Designing a nanobody against an ABM domain-containing protein

The target is an ABM domain-containing protein from Erysipelotrichales: MYIVLVKNKVNQSKKTEYMRDSQLFAEEMKEVAGCKDTYVLTSADYEDVIVNVEVWESKYVYEQYDGHVFLKYKEKLKSNFISNTIETYTL

The starting nanobody, numbered sequentially along its chain: QVQLQESGGGLVEAGGSLRLSCLGSGLITSFKFMGWFRQAPGKEREFVASINRAGTSTNYADSVKGRFTISRDNAKNTVYLQMSSLKPEDTAVYYCAGANPDGTEVWGQGTQVTVSS

Structure prediction before any mutation:
């Protein structure tokens, strides 16, 4: 299992809209071949942080992904997005 | 920063073909994801096709499957969209885009495709 965490700092006034769009993104990502699961998390410690989690079969499968869902949602999310950090893990 | 420039648009009769090109000013392999989008007058920009860095995985909007083919030649630093069996509803400005999960996003200026009946 290969896990990708994207920690997004978002504009607090746009957080509800960002959450809605992130959940739609995550639901569509579950339909991507080799993406096993997705989560949209709110930080317990920081009100302006939303974390998108993607669980992939392997690093190789993640690296072969063509990005069609990501590209589709990027514009909807970018207006409420301040910055992010990306962390990857293995199980 | 890599810039993208589309070319190959124009006027074509229904049933015809066009090939769009997207040339990078720097290495397009710097993007994890690349794709084509289009925007018709009065409509939102919509996804057309995507391709991974290696060119080994592609995806298409349902409206273009079987008619359009995305490809890339990393040695020529170019992404292509081969359009066949064109329909009037394919009329739009076509955009090339590159993106990374870190928030990097680059769009070309667009190239007009007009399909006459």
């Amino acid at each position: 299992m290969y896990i990708v965490l994207v920690k997004n700092k978002v504009n607090q006034s746009k957080k509800t809209e960002y959450m809605r769009d992130s959940q739609l993104f995550a639901e569509e990502m579950k339909e991507v071949a080799g993406c096993k699961d997705t989560y949209v998390l709110t930080s317990a410690d920081y009100e302006d942080v939303i974390v998108n989690v993607e669980v992939w079969e392997s690093k190789y499968v993640y690296e072969q992904y063509d990005g069609h869902v990501f590209l589709k949602y990027k514009e909807k999310l970018k207006s409420n997005f301040i910055s992010n950090t990306i962390e990857t893990y293995t199980l | 920063q890599v810039q993208l420039q589309e070319s190959g648009g124009g006027l074509v009769e229904a049933g015809g073909s066009l090939r769009l090109s997207c040339l990078g000013s720097g290495l397009i392999t710097s993007f994890k994801f690349m794709g084509w989008f289009r925007q018709a007058p009065g409509k939102e920009r919509e996804f057309v096709a995507s391709i991974n860095r290696a060119g080994t995985s592609t995806n298409y909007a349902d409206s273009v499957k079987g008619r359009f083919t995305i490809s890339r030649d990393n040695a020529k630093n170019t992404v292509y969209l081969q359009m066949s069996s064109l329909k009037p509803e394919d009329t739009a400005v076509y955009y090339c885009a590159g993106a990374n999960p870190d928030g990097t996003e680059v769009w070309g200026q667009g190239t007009q495709v007009t399909v006459s009946s």

Every structure and effect described here is computed by modelling the interface, and none is measured.

1. How does the binder substitution D102Y, in CDR3, affect the favourability of binding? Prediction: it goes down. D102 only grazes target strand residues N84 and I86. Tyrosine reaches much further, lying against target V6, F25, E54, F70 and I86 and hydrogen bonding to E54. Its backbone bonds to target N84, while binder P101 loses its bond to that residue. The added contacts do not explain the decline, and the starting design remains the running best.

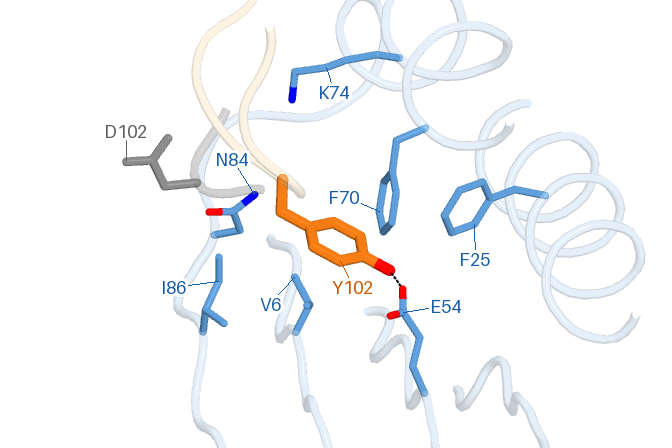
D102Y near target F25, E54, F70 and I86, with the old side chain gray, the new one orange and target residues blue. The close-ups each come from a single predicted structure, whose polar contacts are dashed; a bond that most other predictions lack is treated as absent in the text.

2. Evaluate E105Q, in CDR3: better binder, worse binder, or equivalent? Prediction: roughly equivalent. Binder E105 forms a salt bridge with target K78 but also sits near the like charge of target E75. Neutral glutamine gives up both and rests against target K74, while binder W107 gains a hydrogen bond to E75. The gains and losses may cancel, and the substitution is not kept.

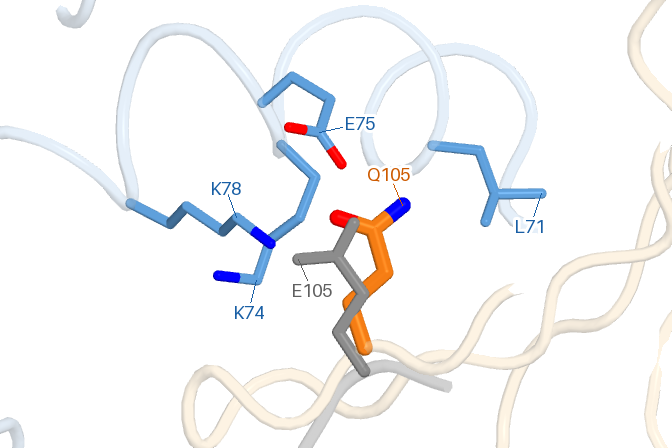
E105Q beside target K74, E75 and K78.

3. Should the A99L mutant, altered in CDR3, bind worse than the running best? Prediction: yes, far worse. Binder A99 lightly brushes target helix residues F70 and L71. With leucine, no reliable placement of the binder emerges. Hydrophobic neighbours might seem to invite a larger side chain, but there is probably too little room.

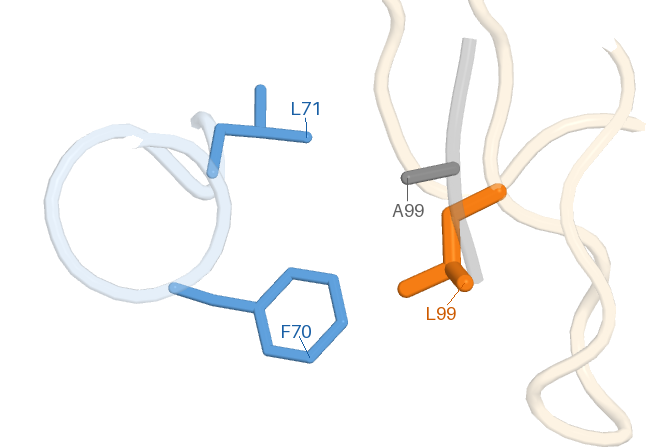
A99L beside target F70 and L71.

4. What happens to binding in the CDR3 mutant E105K? Prediction: it likely falls sharply. The complex cannot be modelled with confidence. Lysine could in principle pair with target E75, but it removes the salt bridge to target K78 and brings positive charge near both K78 and K74. Since neutral glutamine is tolerated, repulsion is a plausible cause.

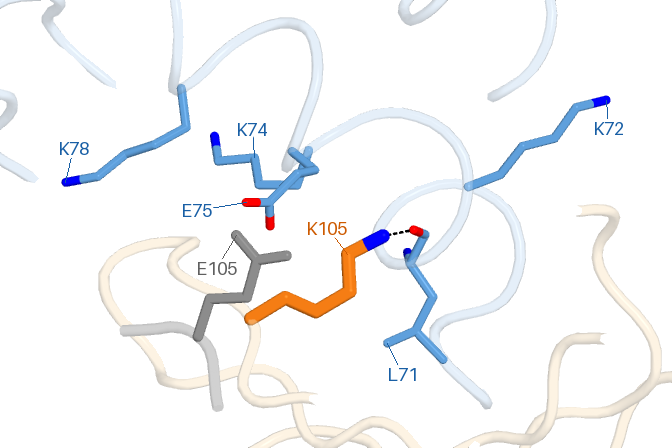
E105K near target K74, E75 and K78.

5. What would you expect F33E in CDR1, together with P101I in CDR3, to do to binding strength? Prediction: probably weaken it greatly. Binder F33 lies across target loop residues Y65, D66 and G67 and helix residues F70 and L71, and the backbone of binder P101 bonds to target N84. The mutant has no dependable docked position. An acid near D66 and hydrophobic side chains looks costly, but the two substitutions cannot be judged separately.

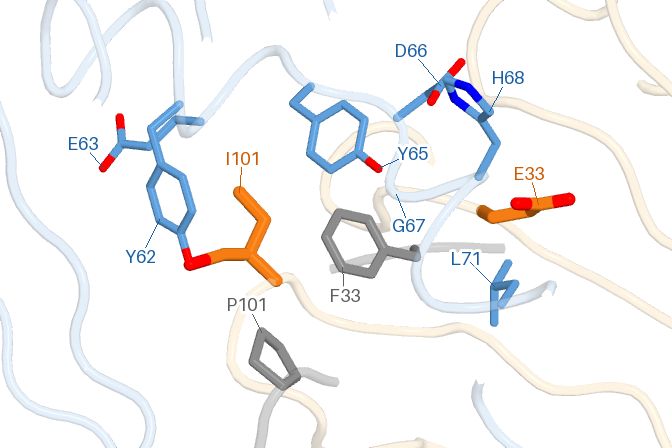
F33E and P101I, with target Y62, Y65, D66, G67 and L71.

6. How do F33I in CDR1 and T56N in CDR2 affect the favourability of binding? Prediction: it goes down. Isoleucine touches only target H68 and L71 in place of the ring's broad footprint, and asparagine fails to keep the hydrogen bond from binder T56 to target Q64. The binder shifts, with its K32 leaving target Y62 for E63 and D66, and its F47 leaving target H68. Either substitution could be responsible.

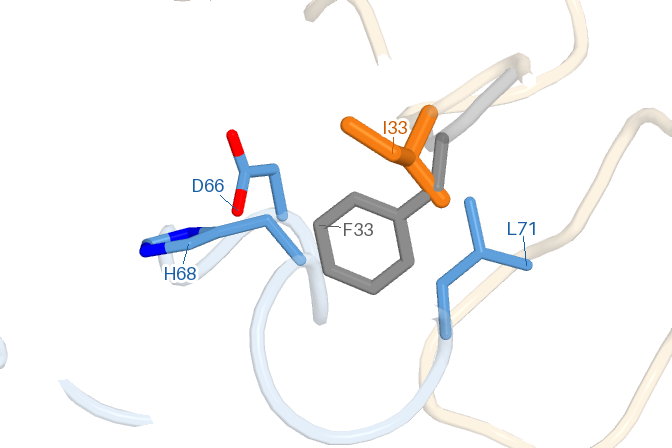
F33I near target D66, H68 and L71, with the old binder laid onto the new pose.

7. Evaluate N100L with E105D, both in CDR3: better, worse, or equivalent? Prediction: a much worse binder. Binder N100 skims target F70, and leucine finds no lasting contact. Aspartate at 105 keeps the salt bridge to target K78 and touches K74. Further away, binder K32 and P101 lose their hydrogen bonds to target Y62 and N84. Retaining the salt bridge is thus no guarantee, though the share of each substitution is unknown.

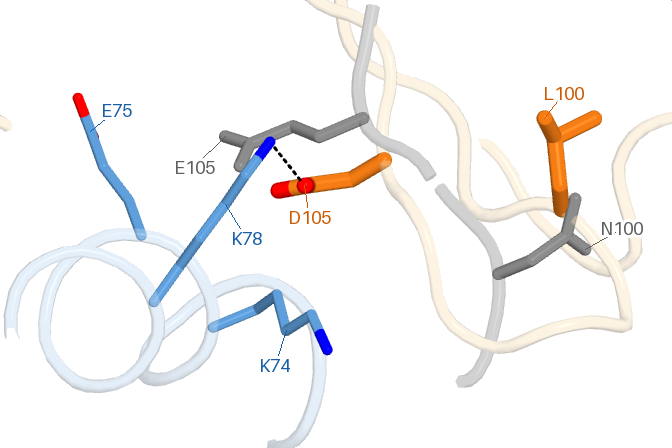
E105D and N100L, with target K74, E75 and K78.

8. Is G35E, in CDR1, likely to bind worse than the running best? Prediction: yes, by a wide margin. Binder G35 is just within reach of target L71, and glutamate there leaves the binding arrangement uncertain. Glycine has no side chain, so it may be providing space that a long, charged group cannot occupy comfortably.

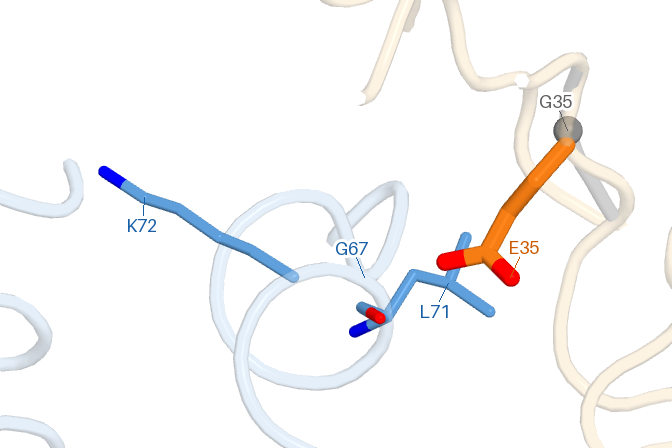
G35E near target G67, L71 and K72, with the mutant laid onto the earlier design's pose.

9. What happens to binding with E105T, in CDR3? Prediction: it likely drops. Threonine loses the salt bridge to target K78 and only grazes F70 and K74. Binder K32 also lets go of target Y62, and binder P101 of target N84. Glutamine does without the salt bridge at no clear cost, so the shorter, branched threonine perhaps lacks the reach to compensate.

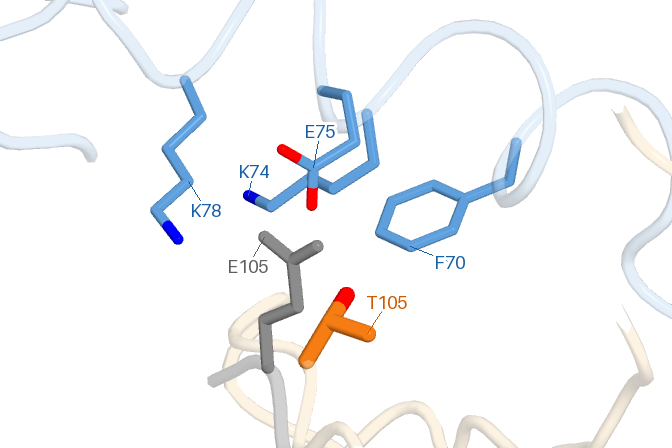
E105T beside target F70, K74, E75 and K78.

10. What might G35N in CDR1, combined with D102G in CDR3, do to binding strength? Prediction: probably reduce it severely. The original residues make only faint contact, binder G35 with target L71 and binder D102 with target N84 and I86, yet the mutant gives no credible complex. Crowding at 35 would fit the G35E result, although glycine at 102 could also loosen the loop.

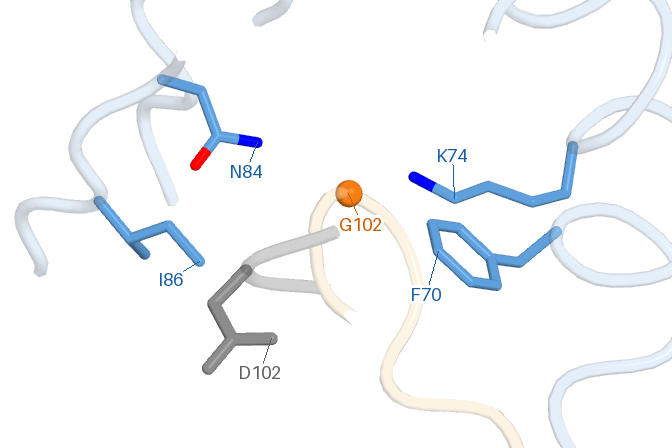
D102G near target F70, K74, N84 and I86, with the mutant laid onto the earlier design's pose.

11. How does G103F, in CDR3, affect the favourability of binding? Prediction: it goes up. Binder G103 scarcely reaches target K74 and N84. Phenylalanine settles against target F70, K74, L77, K78 and F81, and its backbone hydrogen bonds to K78. The ring appears to fill a hydrophobic patch formed by these aromatic and leucine side chains and the hydrocarbon stems of the lysines. G103F is carried forward in the new running best.

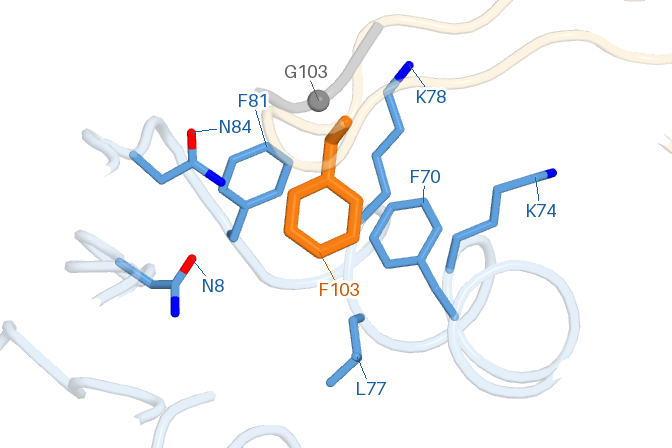
G103F among target F70, K74, L77, K78 and F81.

12. Evaluate F33P in CDR1 with I51V in CDR2: better, worse, or equivalent? Prediction: a far worse binder. No trustworthy arrangement of the two proteins is found. Proline removes the ring that spans target Y65 to L71 and constrains the backbone, whereas binder I51 has only marginal contact with target D66. F33P is the likelier culprit, but it is not tested alone.

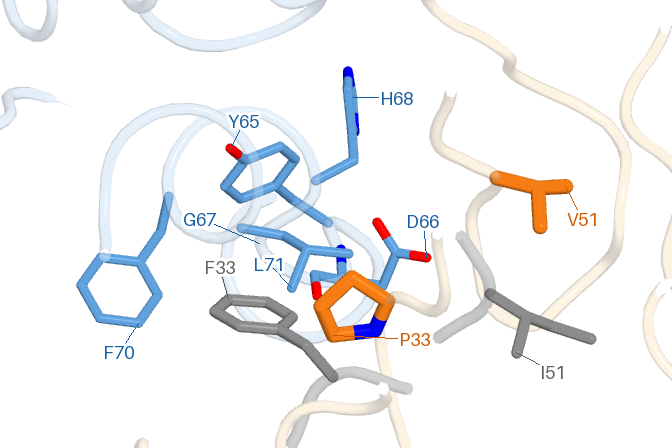
F33P and I51V, with target Y65, D66, G67, F70 and L71.

13. Should F33Y, in CDR1, bind worse than the running best? Prediction: no, it should bind better. Tyrosine covers the same target residues as phenylalanine: Y65, D66, G67, F70 and L71. Its hydroxyl may suit the polar edge of this patch, but no new hydrogen bond appears, and binder N52 and P101 lose contacts with target D66 and N84, respectively. The contacts leave the gain unexplained. F33Y joins G103F in the running best.

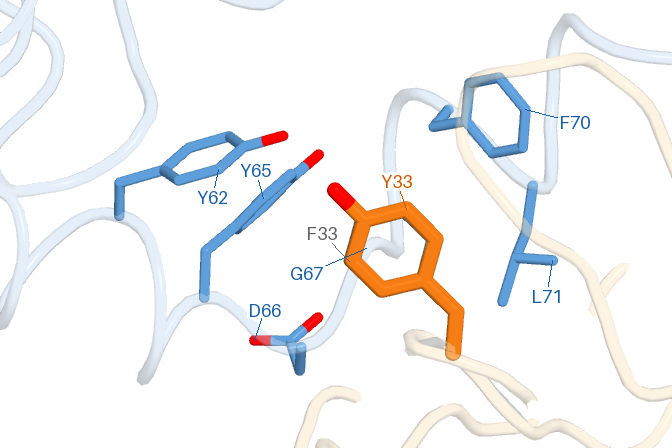
F33Y against target Y65, D66, G67, F70 and L71.

14. What happens to binding with S57H and N59G, both in CDR2? Prediction: it likely rises. In the running best, binder S57 hydrogen bonds to target D66 and the backbone of Q64; histidine instead leans on Q64. Binder N59 touches target H68, a contact that glycine trades for a backbone bond to D66. CDR2 may fit more closely as a result, but neither substitution can be credited alone. Both are carried forward.

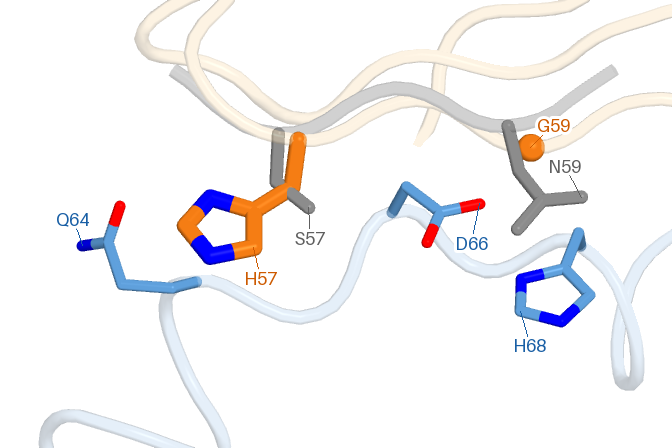
S57H and N59G beside target Q64, D66 and H68.

15. What would you expect D102N and F103V, both in CDR3, to do to binding strength? Prediction: probably weaken it. Valine retains only target F81 from the patch that binder F103 covers, and the backbone bond to target K78 disappears. Asparagine at 102 rests on target I86, and binder P101 regains its bond to target N84. These gains seem too small to replace the ring, although D102N may carry its own cost.

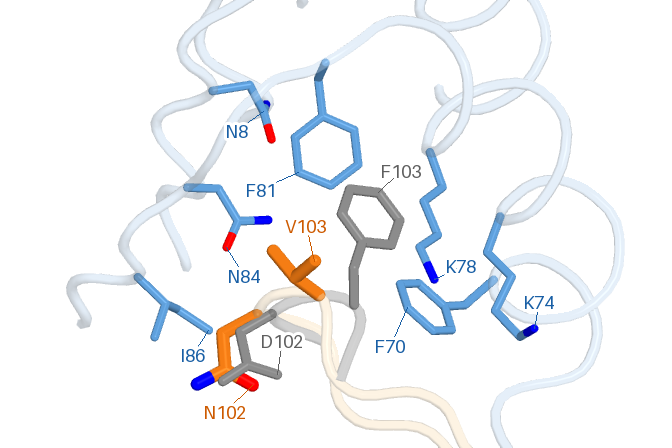
F103V and D102N, with target F70, K74, K78, F81 and I86.

16. How does N52Y, in CDR2, affect the favourability of binding? Prediction: it goes down steeply. Binder N52 hydrogen bonds to both the side chain and the backbone of target Q64. Tyrosine still touches Q64 but bonds to the backbone of target E63 instead. Binder K32 also loses its packing and backbone bond to target Y62, bonding to that side chain in their place. The ring is probably too bulky for a site suited to a compact amide.

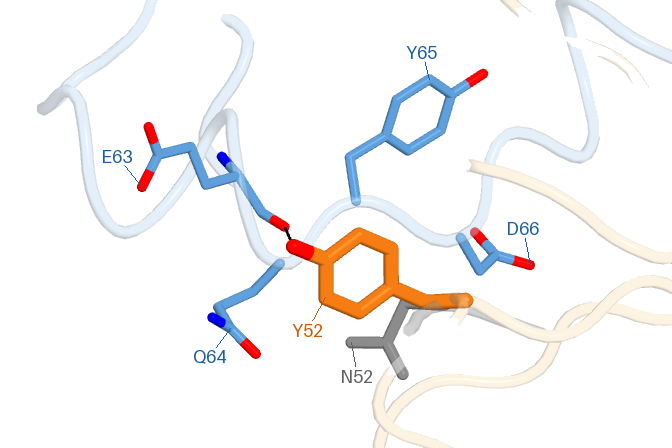
N52Y beside target E63, Q64, Y65 and D66.

17. Evaluate P101A with D102N, both in CDR3: better, worse, or equivalent? Prediction: a worse binder. Alanine, like proline, only brushes target Y62, F70 and I86, while asparagine makes firmer contact with I86. Nearby, binder A99 loses its packing against target K74, and binder F103 against target K78. Proline may help hold the loop in shape, but D102N features in both this decline and that of mutant 15, so the cause stays open.

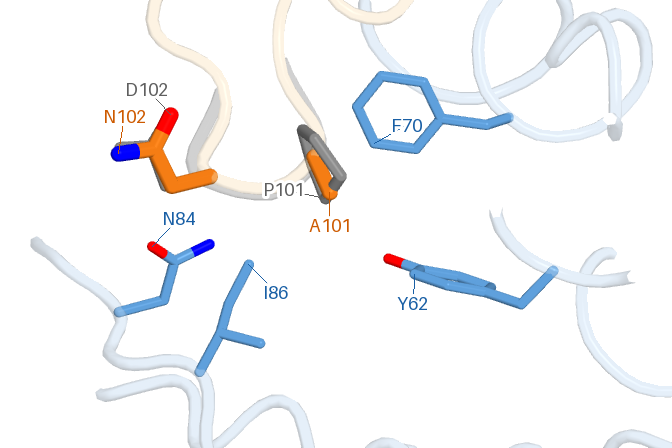
P101A and D102N, with target Y62, F70, N84 and I86.

18. Would F103W, in CDR3, bind worse than the running best? Prediction: no, about the same. Tryptophan covers target F70, K74, L77, K78 and F81 just as phenylalanine does, but lacks the backbone bond to K78, and binder R45 comes near that lysine's like charge. The patch seems to accept a larger ring without rewarding it, so F103 stays.

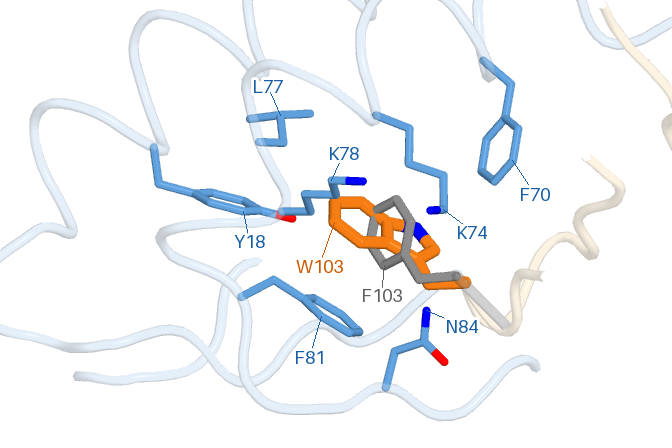
F103W among target F70, K74, L77, K78 and F81.

19. What happens to binding in the CDR2 mutant N52I? Prediction: it likely declines. Isoleucine lies against target Q64 and D66, but its side chain cannot form asparagine's hydrogen bonds. Binder G59 loses its bond to D66, and binder S50 switches from that residue's side chain to its backbone. Binder H57 gains a bond to target Q64, apparently too little compensation. As with N52Y, this suggests that the site prefers a small polar partner.

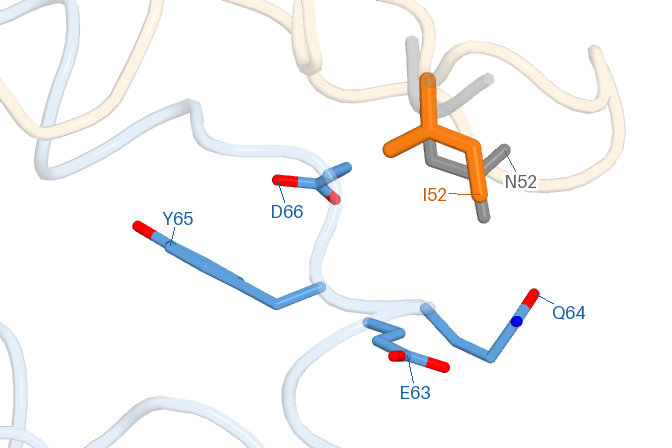
N52I beside target E63, Q64, Y65 and D66.

The best design overall is mutant 14, which carries F33Y, S57H, N59G and G103F. It has a confidently modelled interface and is predicted to bind far better than the starting design: QVQLQESGGGLVEAGGSLRLSCLGSGLITSFKYMGWFRQAPGKEREFVASINRAGTHTGYADSVKGRFTISRDNAKNTVYLQMSSLKPEDTAVYYCAGANPDFTEVWGQGTQVTVSS

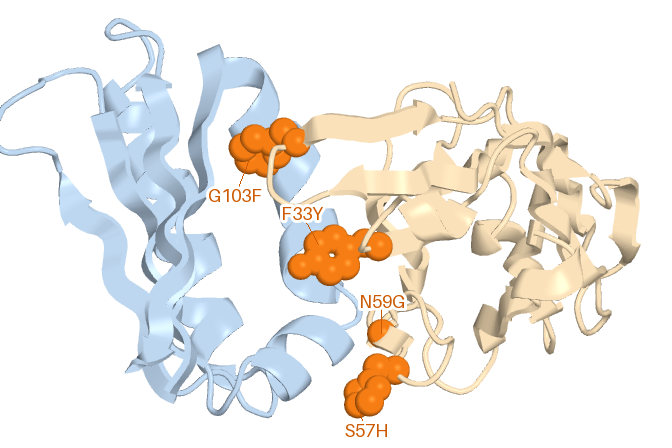
The whole final complex, with the target pale blue, the binder pale orange and side chains that differ from the start as orange spheres.

What does this target want from a binder? The predictions favour two aromatic anchors. One is at binder position 33, preferably tyrosine, spanning target Y65, D66, G67, F70 and L71. The other is at 103, where phenylalanine or tryptophan covers target F70, K74, L77, K78 and F81.

Around target Q64 and D66, the predictions favour hydrogen bonding from CDR2, with asparagine at 52 supported by S50 and T56, and with H57 and G59 taken as a pair. Binder K32 holds target Y62, and the framework contributes through F37 and F47 on target L71 and a salt bridge from R45 to target E75, though none of these four is varied. Beside target K74 and K78, binder position 105 does best with glutamate or glutamine.

The predictions argue against enlarging binder G35 or A99, placing lysine or threonine at 105, putting tyrosine at 102, or replacing N52 with a bulky or hydrophobic residue. Removing the ring at 33 or 103 also fares poorly, though always alongside another substitution. A lightly touching residue is not necessarily spare room: added bulk is predicted to help at 103 but to hurt at 35, 99 and 102.